The difficulty with this site on the ATP synthase epsilon chain, from a Deltaproteobacteria bacterium, was its mixed chemistry. An antibody Fv had to cover a proline-tyrosine loop, strands bearing both greasy and acidic side chains, and a helical region rich in charge, all without burying polar groups that had no partner. Nothing here was measured in a lab; the structures and the effects on binding are all computed predictions.

Target sequence: MKIEIVTPYQNIASDEAEEIYAVGPKGEFGVLPGHAHYVTPLAIGRLYYKKGGKRHAFVVEGGFLEVFEEKALVMADHVERAEELDAAKSRQELDKLEKQLGQGNLEAEQYEQLQRHRLKEQARLQAASEL

Starting Fv: VH: DVQLQESGPSLVKPSQTLSLTCSVTGDSISLGSWSWIRKFPGNRLEYMGYVKSSGSTNYNPSLKSRISITRDTSKNQYYLDLNSVTTEDTATYYCANSGGVYWGQGTLVTVSA VL: DIVLTQSPATLSVTPGNSVSLSCRASQSVILLVHWYQQKSHESPRLLIKYASMLQSGIPSRFRGRGRGTRFRLSINSVETEDFGMYFCQQSYSLPPTFGGGTKLEIK

Predicted starting complex, target first:
Amino acid sequence: MKIEIVTPYQNIASDEAEEIYAVGPKGEFGVLPGHAHYVTPLAIGRLYYKKGGKRHAFVVEGGFLEVFEEKALVMADHVERAEELDAAKSRQELDKLEKQLGQGNLEAEQYEQLQRHRLKEQARLQAASEL
Amino acid sequence: DVQLQESGPSLVKPSQTLSLTCSVTGDSISLGSWSWIRKFPGNRLEYMGYVKSSGSTNYNPSLKSRISITRDTSKNQYYLDLNSVTTEDTATYYCANSGGVYWGQGTLVTVSA
Amino acid sequence: DIVLTQSPATLSVTPGNSVSLSCRASQSVILLVHWYQQKSHESPRLLIKYASMLQSGIPSRFRGRGRGTRFRLSINSVETEDFGMYFCQQSYSLPPTFGGGTKLEIK
Repeated sequence: MKIEIVTPYQNIASDEAEEIYAVGPKGEFGVLPGHAHYVTPLAIGRLYYKKGGKRHAFVVEGGFLEVFEEKALVMADHVERAEELDAAKSRQELDKLEKQLGQGNLEAEQYEQLQRHRLKEQARLQAASEL
Repeated sequence: DVQLQESGPSLVKPSQTLSLTCSVTGDSISLGSWSWIRKFPGNRLEYMGYVKSSGSTNYNPSLKSRISITRDTSKNQYYLDLNSVTTEDTATYYCANSGGVYWGQGTLVTVSA
Repeated sequence: DIVLTQSPATLSVTPGNSVSLSCRASQSVILLVHWYQQKSHESPRLLIKYASMLQSGIPSRFRGRGRGTRFRLSINSVETEDFGMYFCQQSYSLPPTFGGGTKLEIK
């Protein structure tokens, strides 16, 4: 099946995919060829697809996946390719964020911002491990 | 809540470099992509370029070697430099996130002798 | 560059009536068209992304549709706060481009 990954400012990828995996509201899920038409929101997380025994990984934020007629369209606010990630920096940032979150006297808005940042850095580490 | 604010001079002389700063609060600029857009007199919008979370950039070909977008992640700011300006660069300049959800208030820059 | 042609240039409407704004692309952009509203002395406001996805906080009277080269923004029962400029923008090809706009004004 074909996959396209897009943002409001750029077409990120257009390729052939044997299997597609992403994170939805209920956790990680997979899409295989022959699936019925559907649309699902995506959580902040790793998206990857398999082609020729290789995994092609991305970090996705603020998006939806549409599957229709053997095409998967990933529409997101922000997408990062695994090849552009720095796992060491993300590990350092994640450690710092978990320390801040554990200190326990954050206002709700501050907590939500740090949680979103933590989820992004976790996704970056997961995606970078696919290289 | 994410907020963007443009700052810089409101008047620039022809042939000089137009330099603007976008200050971002409520999100880290290292986690997203950030754009510059301008609106000319007569309501024409032009997308100028963006900087990705990786630090790499993408520019409108019409602005080629005149444009530079940079950032300072420690200050949570990103910048526009537009070289060799003419009166045709007079516009309101906006910073925005790549999703187009958050925009600065805009700053009018006039290019005049 | 992909050219987006918006029509009409100006649309006069009495509040309570419905309108439809057109955006035509010079080549297929699949569904990569986004709609912005801009009122005088304000920044653009994203209404709809990906042709039909209504943004959070935007009233349900706004609706987008289209795929390929033809796109429409509909406003059901126009309210006085809806008057202003409307722009479509494509993100299929670099550089992203905007249409020339439609001015929605009171009749």

Binder residues are marked heavy or light and numbered sequentially along each chain, not by an antibody scheme. Each variant was compared with the parent sequence, meaning the best design up to that point.

The first variant combined heavy D27P/S54A with light P96Y. The original residues only grazed target R116, E84 and Y9, respectively. Per the model, the combination probably impaired recognition severely, and it was dropped. No reliable binding arrangement emerged. A proline could have strained heavy CDR1, or a tyrosine could have crowded target Y9, but the mutations were not tested separately.

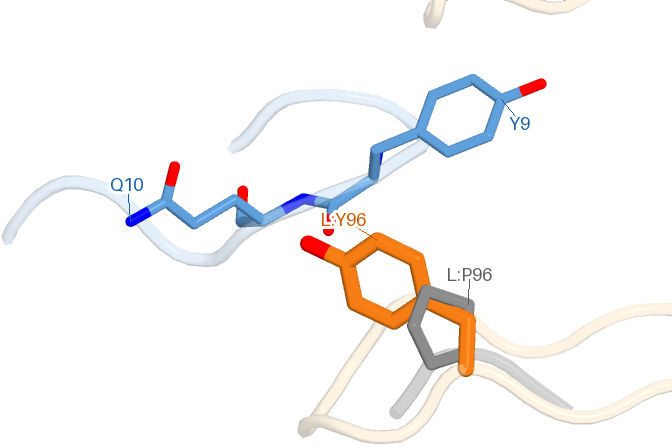
Light P96Y overlaid on the earlier pose near target Y9 and Q10, with the old side chain gray, the new one orange and target residues blue. Dashes in these pictures mark polar contacts in a single prediction; the text counts only contacts that most of the models share.

Heavy S35W changed a serine at the very edge of contact with target Y9. This variant was predicted to bind far less strongly than the parent sequence, and the model could not place it with any certainty. I suspect there was simply no room for an indole beside the target loop.

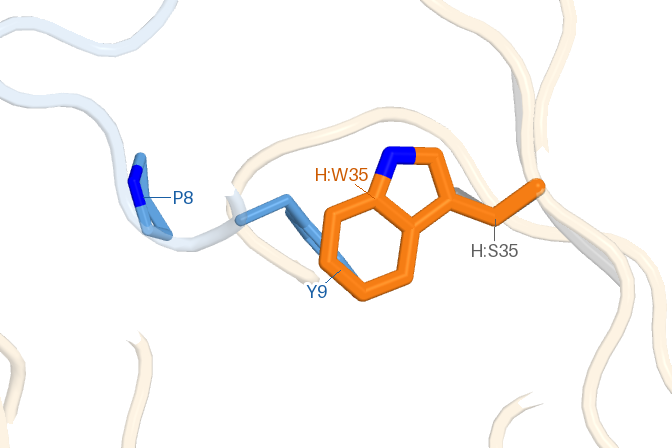
Heavy S35W overlaid on the earlier pose, with target P8 and Y9.

Heavy Y50L replaced a CDR2 tyrosine that both lay against target Q10 and hydrogen-bonded to it. The computed result was a setback. Leucine packed against target Y9 instead, while heavy S98 gained a hydrogen bond to the backbone of target D77 and light S91 lost its bond to the backbone of target P8. A purely aliphatic side chain apparently could not replace a ring and hydroxyl next to a glutamine.

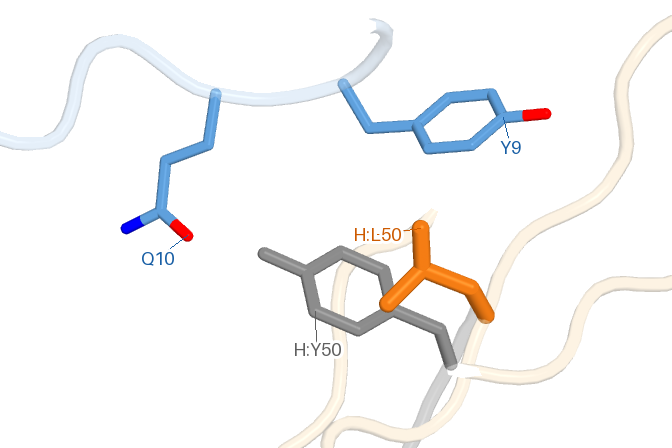
Heavy Y50L with target Y9 and Q10.

Light L32M altered the CDR1 leucine resting on target V6. Its predicted binding outlook was likely neutral, so the parent sequence stayed. Methionine made the same contact, as might be expected of a similarly sized nonpolar residue. Light Q89 and S91 lost hydrogen bonds to the backbone of target P8 and T7, respectively, at no evident net cost.

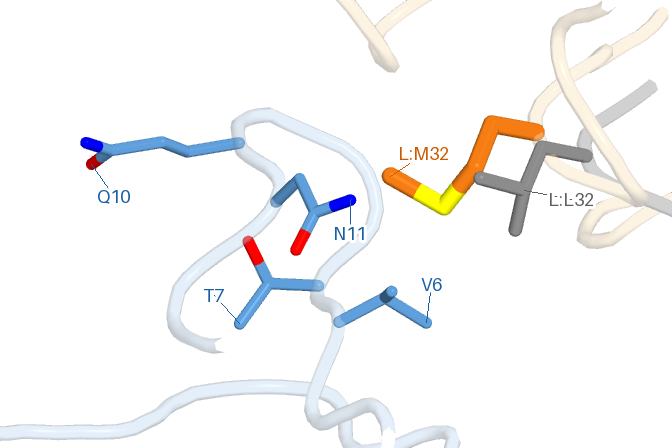
Light L32M with target V6, T7, Q10 and N11.

Light S91G removed a CDR3 side chain that hydrogen-bonded to the backbone of target T7 and P8 and packed against P8 and Y9. After S91G, the predicted affinity was higher, and this became the parent sequence. The glycine formed a backbone-to-backbone hydrogen bond with target Q10, although heavy D1 lost its bond to target E109. Deleting the side chain plausibly let the main chains approach closely enough to pair.

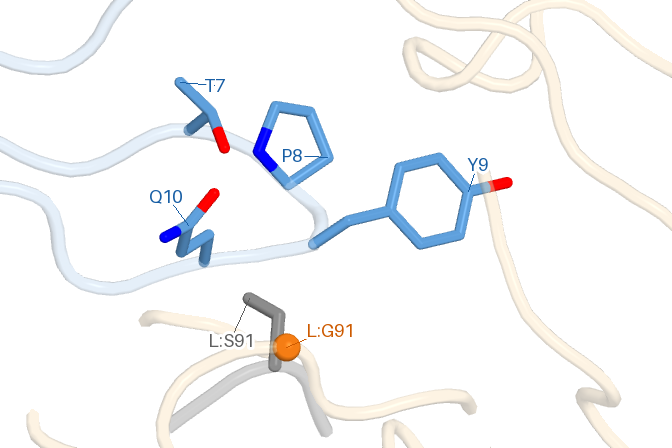
Light S91G with target T7, P8, Y9 and Q10.

Heavy G26S changed a CDR1 glycine that, in this parent, just brushed target Q113. What it did to modelled binding was weaken it greatly. The serine found no lasting contact, and heavy L31 lost its backbone hydrogen bond to target K120. Glycine can adopt backbone angles that other residues resist, so the loop's shape may have depended on it.

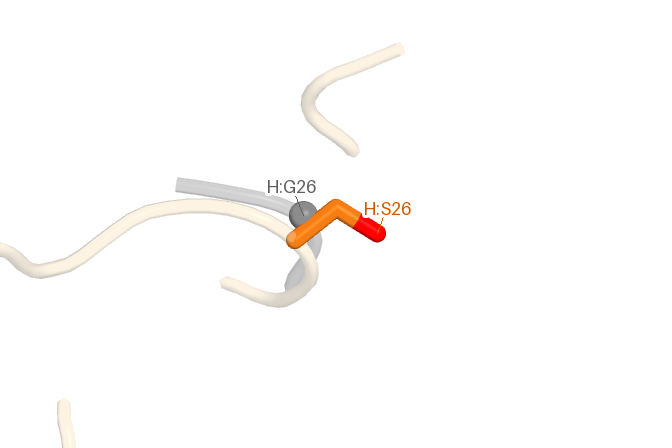
Heavy G26S with the old binder overlaid on the new pose and no target residue near enough to draw.

Light Y50L replaced a CDR2 tyrosine that covered target V6, T7, P8 and M75 and hydrogen-bonded to the backbone of V6 and A76. According to the model, it probably did serious harm to recognition. No dependable complex was obtained. Leucine kept the hydrophobicity but presumably lacked both the broad face to span this patch and the hydroxyl to satisfy its backbone groups.

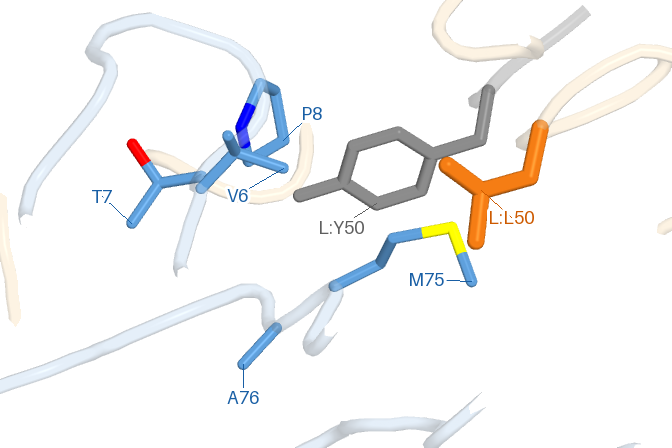
Light Y50L with target V6, T7, P8, M75 and A76.

Light L32E returned to the leucine on target V6. The variant was expected to bind much more weakly than the parent sequence, and its placement on the target was unresolved. Since methionine had been tolerated, the likely problem was a carboxylate pressed against a nonpolar surface, shedding water without gaining a countercharge.

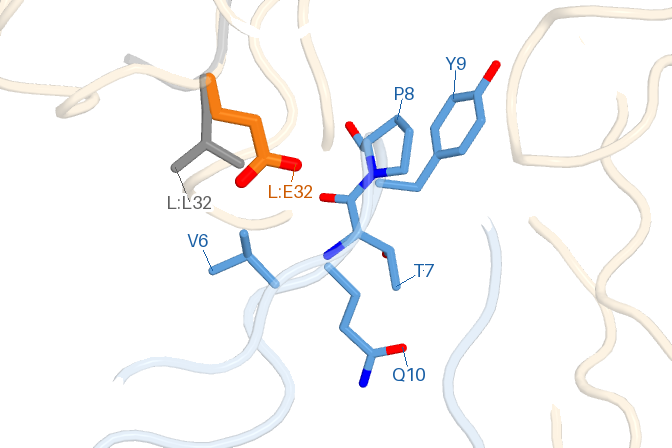
Light L32E overlaid on the earlier pose, with target V6, T7, P8, Y9 and Q10.

Light L31Y changed the neighboring leucine, which sat on target L73 and M75. The prediction amounted to a major setback. Tyrosine lay against target E66 instead, and both heavy L31 and light Y50 lost hydrogen bonds, to target K120 and V6 respectively. The rigid ring seems to have fitted the hydrophobic patch poorly and disturbed contacts well beyond it.

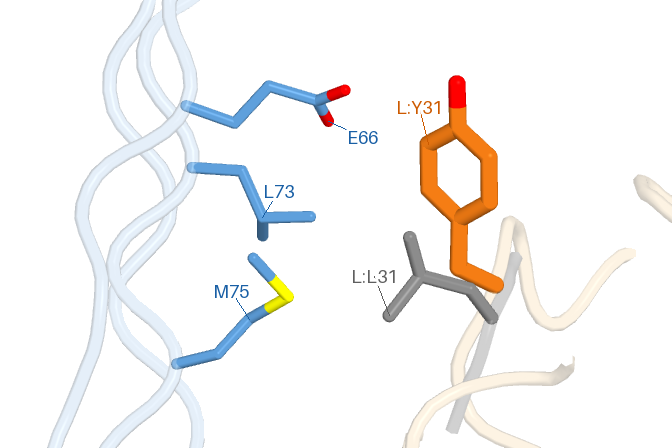
Light L31Y with target E66, L73 and M75.

Heavy L31H altered a CDR1 leucine whose side chain leaned on target H117 and K120 while its backbone hydrogen-bonded to H78 and K120. The computed outlook for binding was likely negative, so it was not kept. The Fv shifted, leaving histidine against target E80, L85 and R124. New contacts formed, including hydrogen bonds from heavy S33 to target Q10 and light Y36 to target Y9. However, heavy Y50, S53 and S98 let go of target Q10, E80 and Y9, respectively. A flat, polar ring probably could not sit where leucine had.

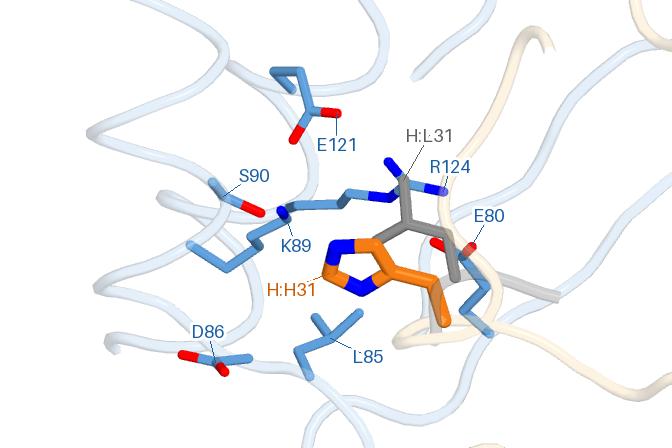
Heavy L31H with the old binder overlaid on the new pose, near target E80, L85, E121 and R124.

Heavy N97D was paired with light G91E. The asparagine had no persistent target contact, and the glycine made the backbone bond to target Q10. With both in place, predicted affinity was far lower, and the model settled on no trustworthy complex. Glutamate may have blocked the close backbone approach, and extra negative charge may have suited this partly acidic site badly, but neither mutation could be blamed alone.

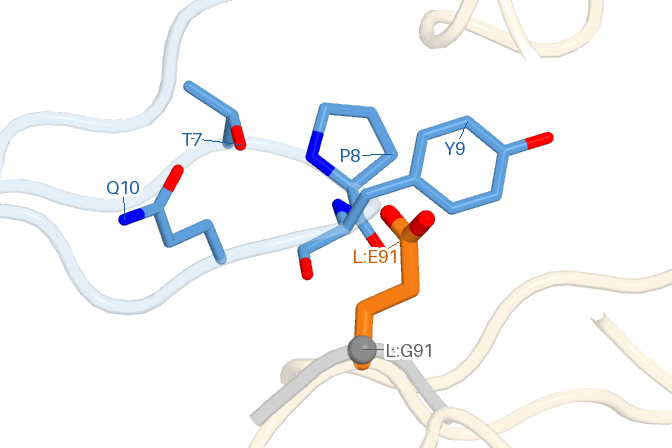
Light G91E overlaid on the earlier pose, with target T7, P8, Y9 and Q10.

Heavy G99S changed a CDR3 glycine that only skimmed target P8 and Y9. Its predicted effect was to strengthen binding, and it was carried forward alongside light S91G. Serine packed against target P8 and D77, and heavy D1 regained its backbone bond to target E109. A small polar side chain apparently filled spare space between the proline and the aspartate.

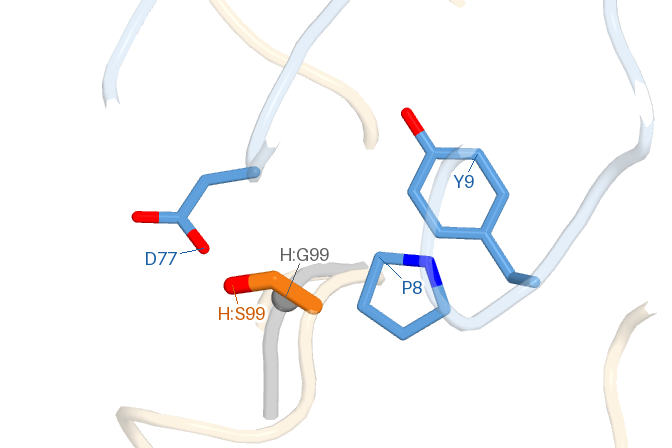
Heavy G99S with target P8, Y9 and D77.

Heavy L31V shortened the leucine that packed on target H117 and K120 and bonded through its backbone to H78. The model indicated that this probably impaired recognition badly. Valine touched target K120 and R124 but no longer H117, heavy G26 lost its bond to target Q113, and heavy S99 came off target P8. Taken with the histidine result, this suggested that leucine's reach and shape mattered as well as its hydrophobicity.

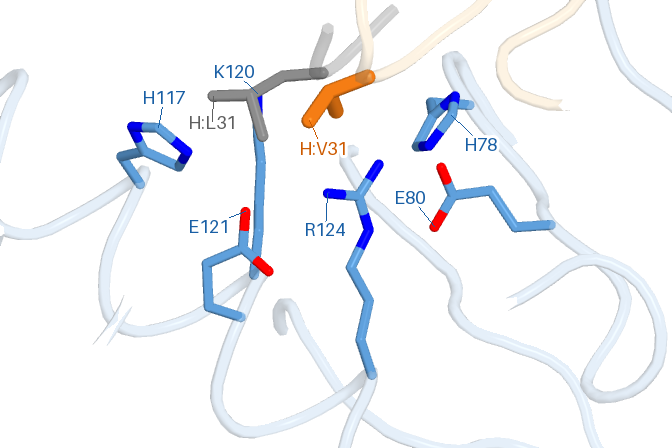
Heavy L31V with target H78, H117, K120 and R124.

Heavy S98A came with light L31K; the serine had packed against target Y9 and the leucine against target L73. This variant was computed to bind more strongly than the parent sequence and replaced it. Alanine kept the Y9 contact, and lysine formed a salt bridge with target E66. Heavy S33 gained a hydrogen bond to target Y9, while light Q89 lost one to the backbone of P8. Unlike tyrosine, lysine offered a flexible chain with a complementary charge, an appealing explanation, though the alanine may have contributed too.

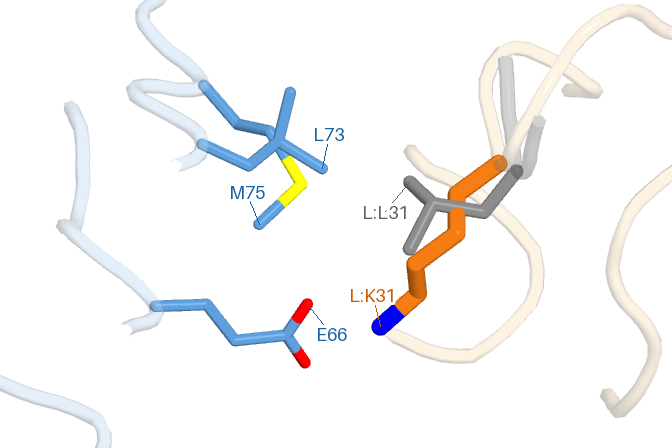
Light L31K with target E66, L73 and M75.

Heavy G32S altered a CDR1 glycine in marginal contact with target H78. In the prediction it came out as a neutral change and was not adopted. Serine only grazed target H78 and K120, so it seemingly had room but nothing useful to grip.

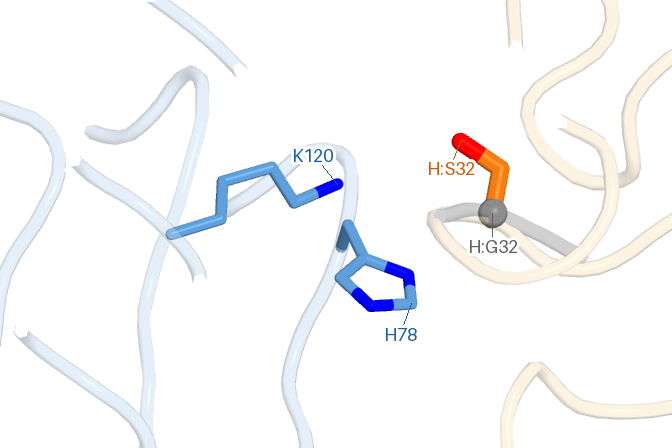
Heavy G32S with target H78 and K120.

Heavy S99N was combined with light L32A/L94Q. The serine packed against target P8, light L32 lay on target V6, and light L94 made no consistent contact. The modelled binding outlook was likely positive, and all three were kept. Asparagine touched target P8 and D77, glutamine hydrogen-bonded to the backbone of target Y9, and alanine gave up the V6 contact. Heavy S54 settled against target E84, light I30 against L73 and light K31 against M75, while light H34 lost a hydrogen bond to the backbone of P8. The credit could not be divided, but packing from light position 32 was evidently dispensable in this context.

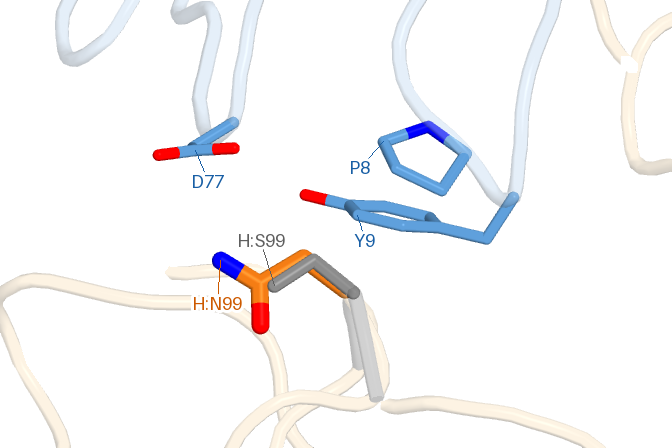
Heavy S99N with target P8, Y9 and D77.

That variant was the best overall, carrying heavy S98A/G99N and light L31K/L32A/S91G/L94Q. It was predicted to bind far better than the starting Fv, with an interface the model placed confidently.

Final Fv: VH: DVQLQESGPSLVKPSQTLSLTCSVTGDSISLGSWSWIRKFPGNRLEYMGYVKSSGSTNYNPSLKSRISITRDTSKNQYYLDLNSVTTEDTATYYCANANGVYWGQGTLVTVSA VL: DIVLTQSPATLSVTPGNSVSLSCRASQSVIKAVHWYQQKSHESPRLLIKYASMLQSGIPSRFRGRGRGTRFRLSINSVETEDFGMYFCQQGYSQPPTFGGGTKLEIK

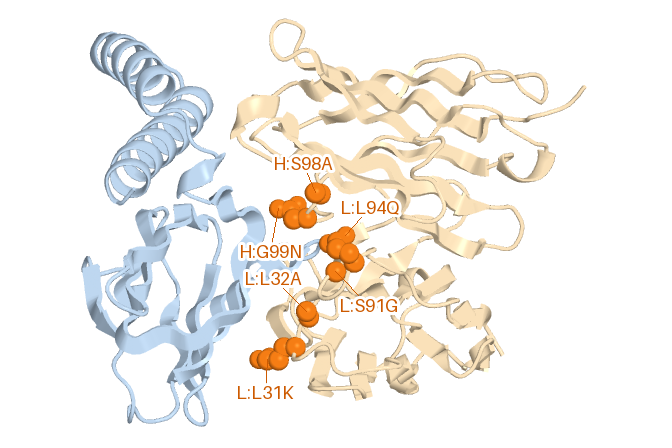
The final complex, with the target pale blue, the binder pale orange and side chains that differ from the start as orange spheres.

Overall, the predictions favored a close fit around the target's P8-Y9 loop and Q10. That meant tyrosine at light 50 and heavy 50, each supplying a ring and a hydrogen bond, and glycine at light 91 for backbone pairing. A modest polar side chain suited heavy 99, and the best design also had alanine at heavy 98 and glutamine at light 94. On the helical side, leucine at heavy 31 and glycine at heavy 26 were preferred. Around the rim, light K31 and R67 met target E66, light K49 met D77, heavy K52 met E84 and heavy D27 met R116, though none of these salt bridges was tested alone.

The predictions argued against large aromatics at heavy 35 or light 31, leucine in place of either position 50 tyrosine, histidine or valine at heavy 31, and an acid at light 32, where uncharged nonpolar residues were accepted.